Designing a Minibinder Against a Glyoxalase-Family Protein

The target is a glyoxalase/fosfomycin resistance/dioxygenase domain-containing protein from Bacillota.

Target sequence: MKVERLDRLCIGVPDLEEGKAMFGRTMGLEFEFSGEATMPDGKKVKLAISNQGIELLEIPGKEIHFRSFHFKVDGIEKAAEEVRASGINIISEFKVGNMEEKVMDLFGLRAILIDYPGNDPAKAARGEE

Starting binder sequence: SKIVEVDIEFPRPPTPDQPLIRRIITRAIRAAARLGSDELLDALTEFFAANGIRVTVRVRDAS

In silico complex, binder last:
């Protein structure tokens, strides 16, 4: 599959504030967005986004783990058509602020197509231009 | 099948979090290698290098 851009990595963490502190201590990351998203099942989840390329998703009860790649695309519906034409399933869809997201199953790997204006994912997550 | 060897050098001083972050980096690199995308491997390596973490990846066939 052609990667247009790796926008960020998503990492599941058992506690969001501890996750932010861990990545701040070891990688010097700042998290310009912290907030909630509504998952496809209607549940609200806490997440944080660093514009340096890391997203933390709070998953209580699970130890820290790599969750997914997020690939930024221009025109998410066209990108999804190309992905489906390649035999890859789109297994869910959701939105965070101005970011439209579609989850791919890439041969057992979770990967997300993401579409938002500009190049500032924390700003997009806040619903800003 | 492929064997993916990942060597990770963190900047000093060590933190208690480094073993967990090493595991995450290794899993992300192995996922990228499994997809067969040199562009993704390069992007990940560059991302970690920008944060002071040197990642060296070797991919070879098992047999």
């Amino acid at each position: 599959m052609k990667v247009e851009r790796l926008d960020r990595l998503c990492i599941g963490v058992p506690d969001l504030e501890e996750g932010k502190a861990m990545f701040g201590r070891t990688m010097g990351l700042e998290f310009e967005f912290s907030g909630e998203a509504t998952m496809p099942d209607g549940k609200k989840v806490k997440l944080a986004i660093s514009n340096q390329g890391i997203e933390l998703l709070e998953i209580p009860g699970k130890e820290i783990h790599f969750r997914s790649f997020h690939f930024k695309v221009d025109g998410i519906e066209k990108a999804a058509e190309e992905v489906r034409a390649s035999g890859i399933n789109i297994i869910s869809e959701f939105k965070v602020g101005n970011m439209e997201e579609k989850v791919m199953d890439l041969f057992g790997l979770r990967a997300i197509l993401i579409d938002y204006p500009g190049n500032d994912p924390a700003k997009a997550a806040r619903g800003e231009e | 099948s492929k064997i993916v060897e990942v060597d990770i050098e963190f900047p000093r001083p060590p933190t208690p979090d480094q073993p967990l972050i090493r595991r995450i980096i290794t899993r992300a690199i192995r996922a990228a290698a499994r997809l067969g995308s040199d562009e993704l491997l390069d992007a990940l390596t560059e991302f970690f290098a920008a944060n002071g973490i040197r990642v060296t990846v070797r991919v070879r066939d098992a047999s």

All structures and binding outcomes here are computed predictions, not experimental measurements.

The first design combines the binder mutations P11D, T15S and L35N. P11 has no steady partner, T15 hydrogen-bonds to target T26, and L35 rests on target L106 and L109. The variant is predicted to bind far less strongly than the starting binder, which remains the working design. S15 and N35 only graze the target, probably because the hydrogen bond is gone and polar asparagine suits the leucine patch poorly.

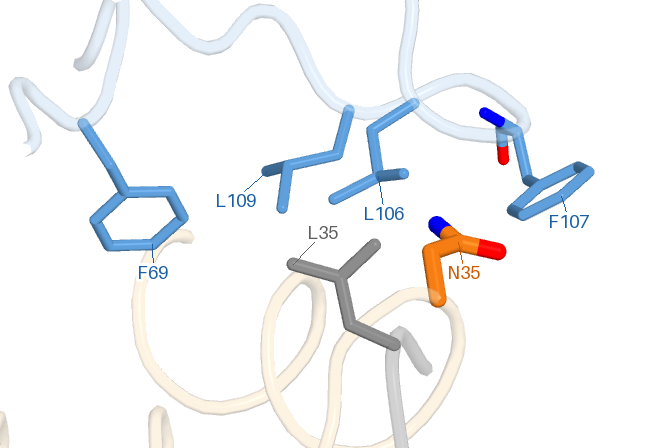
L35N beside target F69, L106, F107 and L109, with the old side chain gray, the new one orange and target residues blue. Dashes in these pictures mark polar contacts in a single prediction; only those that persist from model to model count as bonds in the text.

Q18K and L20F alter the binder's first helix, where Q18 brushes target T26 and L20 lies against target I64. Predicted recognition is much poorer than in the working design. The variant has no reliable bound pose, so contacts cannot explain the loss.

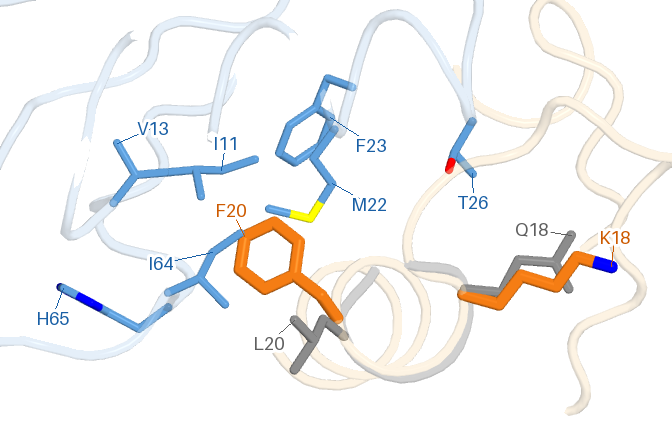
L20F and Q18K overlaid on the working design's pose, near target M22, T26 and I64.

The next design carries D17H, Q18D and F47S. D17 touches target M22 and forms a salt bridge with target R25, Q18 grazes T26, and F47 covers target M27, Q52, G53 and I54. The prediction is sharply reduced binding. No dependable pose emerges, plausibly because a charge pair and a large hydrophobic contact go together.

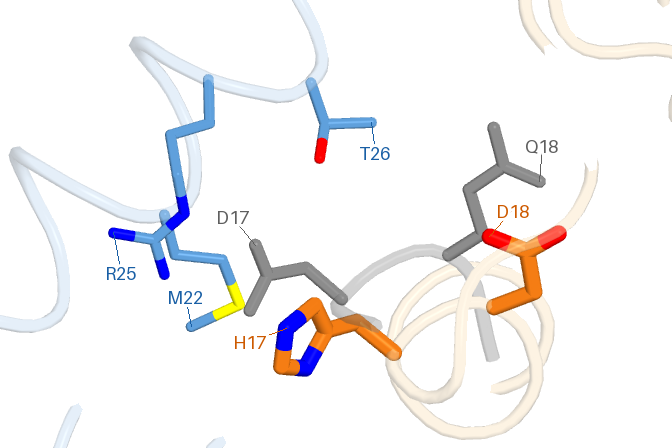
D17H and Q18D overlaid on the working design's pose, near target M22, R25 and T26.

R23A, L35Q and L40Q replace an arginine that hydrogen-bonds to the backbone of target I64, the leucine on target L106 and L109, and another on target L6, F69 and F71. Modelled binding is far weaker than the working design's. The pose is uncertain, but glutamines would be poor partners for these oily surfaces.

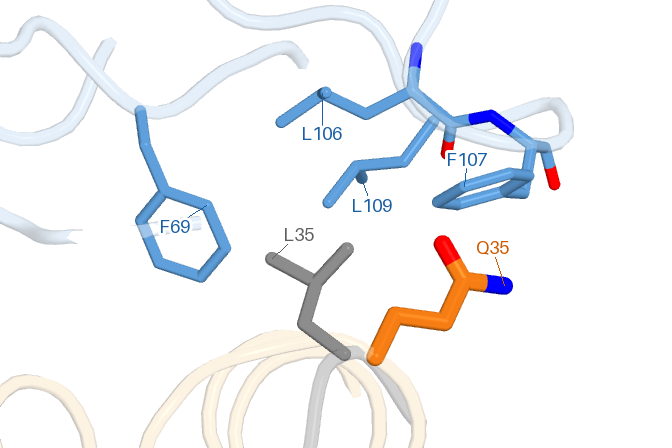
L35Q overlaid on the working design's pose, near target L106, F107 and L109.

L35I and F47W keep hydrophobic side chains on the target's leucine pair and its M27 and Q52–I54 patch. Predicted recognition is much poorer. I35 adds target F107, while W47 reaches target L9 but leaves M27 and Q52, and binder L40 loses target F69. Shape may matter as well as hydrophobicity.

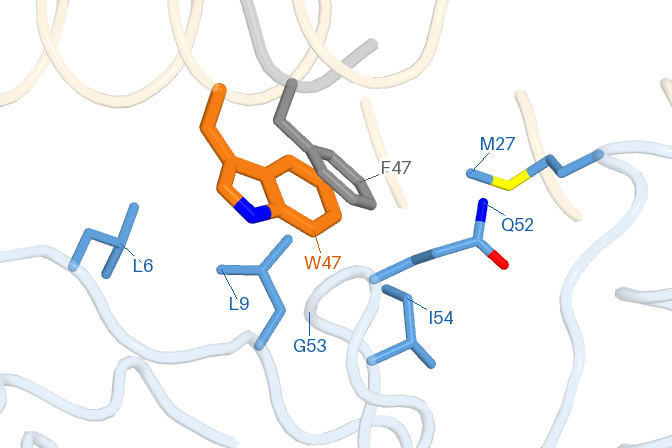
F47W among target L9, M27, Q52, G53 and I54.

A28Y and L35Y put tyrosines where alanine meets target F66 and leucine meets target L106 and L109. The calculation indicates a large drop in binding. No trustworthy pose results, though a ring may not fit where a methyl group sat.

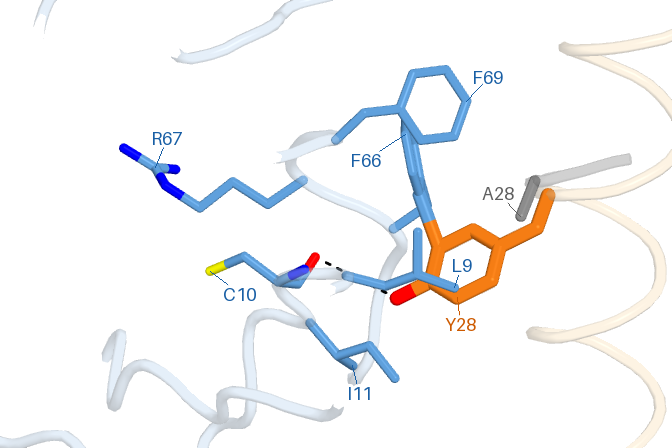
A28Y near target L9, I11, F66 and F69.

F48Y and N51V change two residues of the second helix that touch target M27. This variant is expected to bind far less strongly than the working design. Its placement on the target is unresolved, and so is the cause.

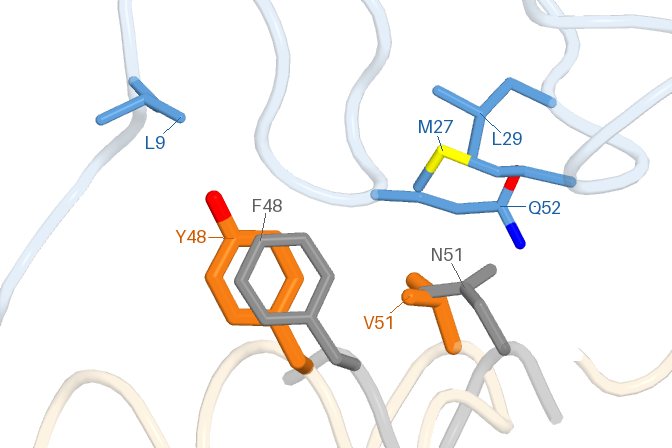
N51V and F48Y near target L9, M27, L29 and Q52.

L20I and F48Y alter the contacts with target I64 and M27, respectively. Predicted recognition is much poorer, and no convincing pose is found. Both designs containing Y48 suffer, so its hydroxyl may be unwelcome, although it is never tested alone.

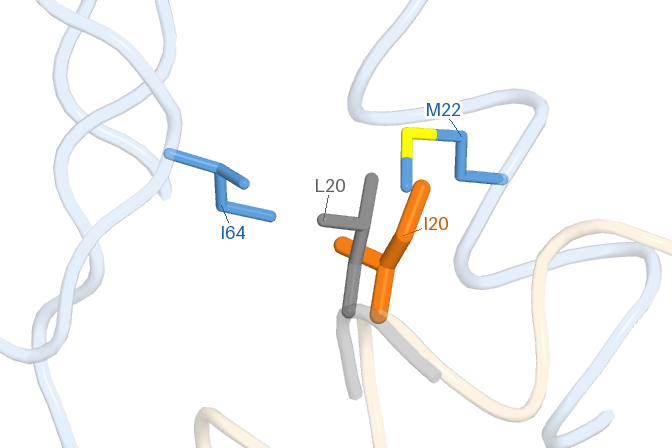
L20I beside target M22 and I64.

A31W, L40F and F47T come next. A31 touches target F69 and L109, L40 meets target L6, F69 and F71, and F47 covers the patch around target G53. Computed binding falls steeply. W31 trades F69 for target F66 and G108, and F40 keeps its partners, but T47 only skims L6 and Q52. Threonine is probably too small to replace the ring.

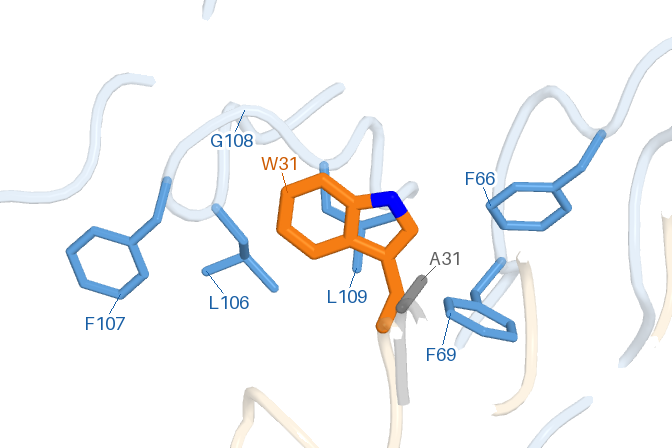
A31W near target F66, F69, G108 and L109.

I24V and A31E both lie in the first helix, where I24 nestles among target I11, I64, H65 and F66, and A31 meets target F69 and L109. The variant is predicted to bind more strongly and becomes the working design. V24 keeps the same partners with less bulk, and E31 adds F66, although binder T15 loses its hydrogen bond. A better fit for valine or glutamate's longer reach could be responsible.

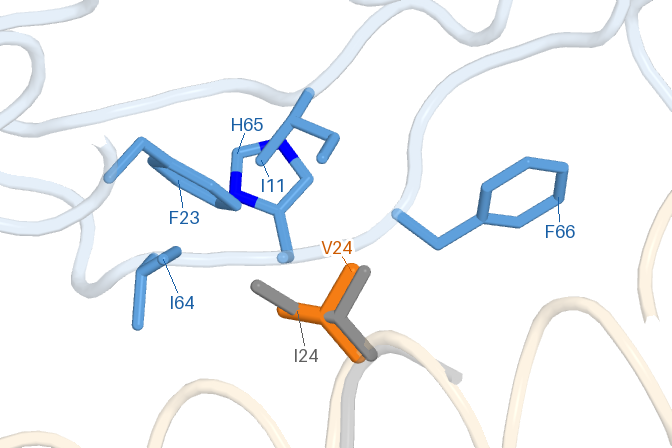
I24V among target I11, I64, H65 and F66.

E5D changes a residue with no steady target contact, and R27Q one that lies against target F66. Predicted recognition is about equal to that of the working design, so neither is kept. Q27 stays on F66 and adds a hydrogen bond to its backbone, with no evident net benefit.

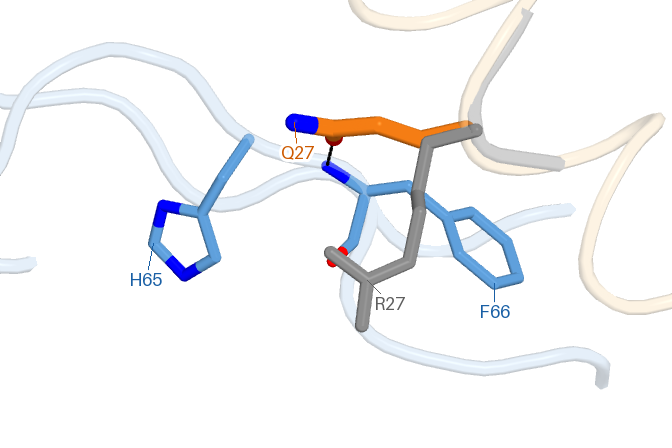
R27Q beside target H65 and F66.

A32Q, L35F and L40I alter an alanine that grazes target F69 and the leucines on target L106 and L109 and on L6, F69 and F71. The prediction is greatly reduced binding. Without a reliable pose, crowding by the larger residues at 32 and 35 is only a guess.

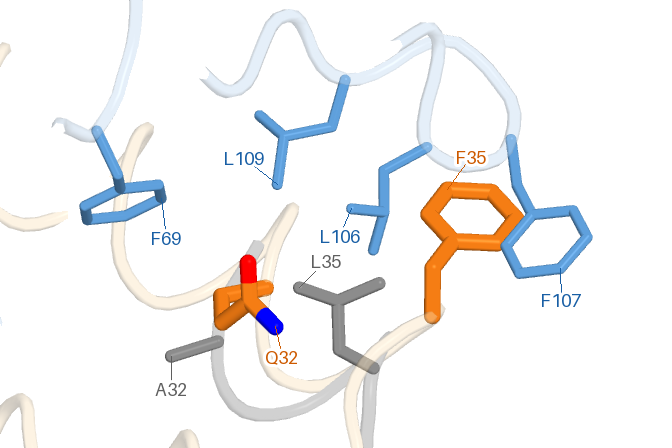
L35F and A32Q near target F69, L106, F107 and L109.

F10L, E31D and L35V each shrink a side chain. F10 rests on target T26, E31 on target F66, F69 and L109, and L35 on target L106 and L109. Modelled binding is far weaker than the working design's. L10 and V35 keep only glancing contact and D31 loses F69, suggesting that they are too short.

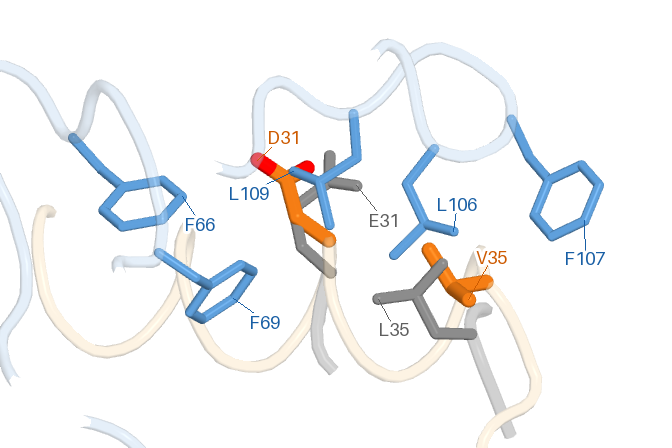
E31D and L35V near target F66, F69, L106 and L109.

V24I restores isoleucine against target I11 and I64–F66, while L35N replaces the leucine on target L106 and L109. Predicted recognition is much poorer. I24 keeps valine's partners, but N35 hardly reaches the target, and binder R34 loses its hydrogen bond to the backbone of target F107. As in the first design, asparagine seems to loosen this end of the helix.

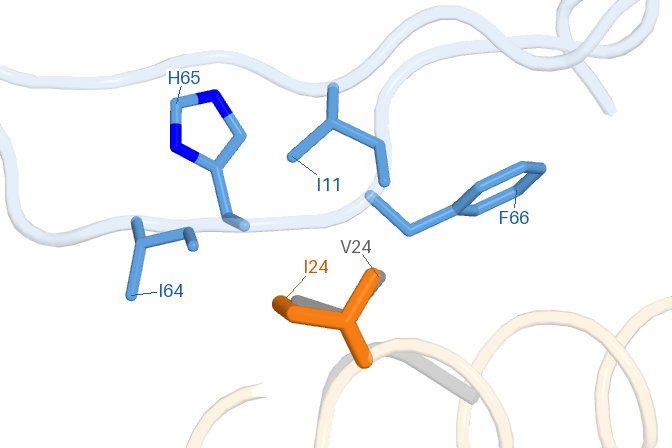
V24I among target I11, I64, H65 and F66.

L20F, V24A and R34T change the residues that touch target I64, fill the site between target I11 and F66, and hydrogen-bond to target F107, respectively. The calculation shows a large loss of binding. F20 still meets I64, but A24 loses I64 and F66, and T34 has no steady partner. Both shortened side chains probably lack the reach.

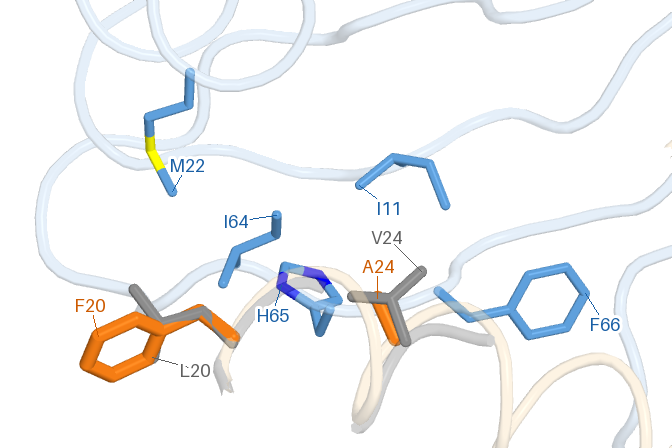
V24A and L20F near target I11, M22, I64, H65 and F66.

D17N and A32V alter the aspartate paired with target R25 and the alanine at the edge of target F69. The variant is expected to bind far less strongly. Its pose is unreliable, but neutral asparagine cannot form the salt bridge, and valine may crowd F69.

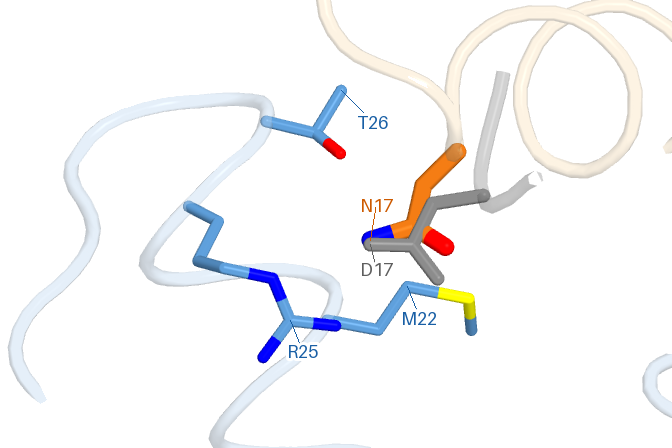
D17N near target M22, R25 and T26.

Another design combines P11D, R27Q and I53V. P11 has no steady partner, R27 lies on target F66, and I53 touches target M27. Predicted recognition improves, and this becomes the working design. Q27 hydrogen-bonds to the F66 backbone and V53 stays on M27. D11 makes no steady contact, but neighboring binder R12 now meets target M27 and G28, perhaps through a shift in the loop. P11D appeared earlier in a much weaker variant and R27Q in a neutral one, so no single mutation can take the credit.

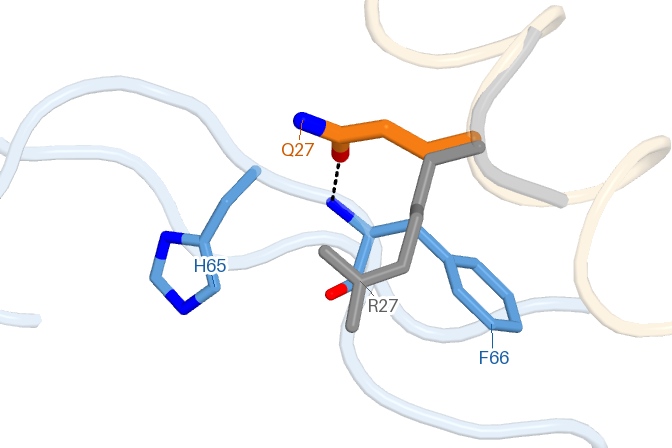
R27Q beside target H65 and F66.

The best design overall carries P11D, I24V, R27Q, A31E and I53V. It has a confidently modelled interface and is predicted to bind far better than the starting binder.

Final binder sequence: SKIVEVDIEFDRPPTPDQPLIRRVITQAIREAARLGSDELLDALTEFFAANGVRVTVRVRDAS

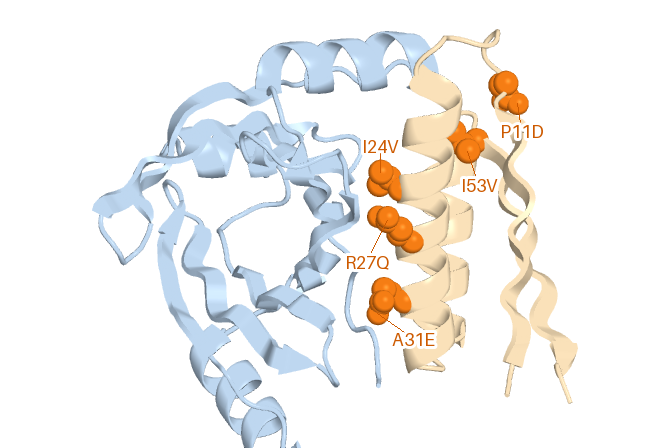
The final complex, with the target pale blue, the binder pale orange and the side chains changed from the start shown as orange spheres.

The predictions favor a closely fitted, mostly hydrophobic face on the binder's two helices. In the first, L20 and I21 cover the target around M22, F23 and I64, a medium-sized branched residue at 24 sits between target I11 and F66, and small A28 meets target F66 and F69. Leucine suits position 35, against target L106 and L109; every design replacing it fares far worse, though always with other mutations. In the second helix, L40 and L44 cover target L6 and F69, and phenylalanines at 47 and 48 meet target I54 and M27.

The favored polar residues are an acid at 17 for target R25, glutamine at 27 and arginine at 34 for the backbones of target F66 and F107, and glutamate at 31, long enough to lie across target F66 and L109. Since mutations come in groups, each preference is an inference. The predictions argue against polar or much smaller residues at the hydrophobic anchors, bulky replacements for the alanines at 28 and 32, and removing the charge at 17.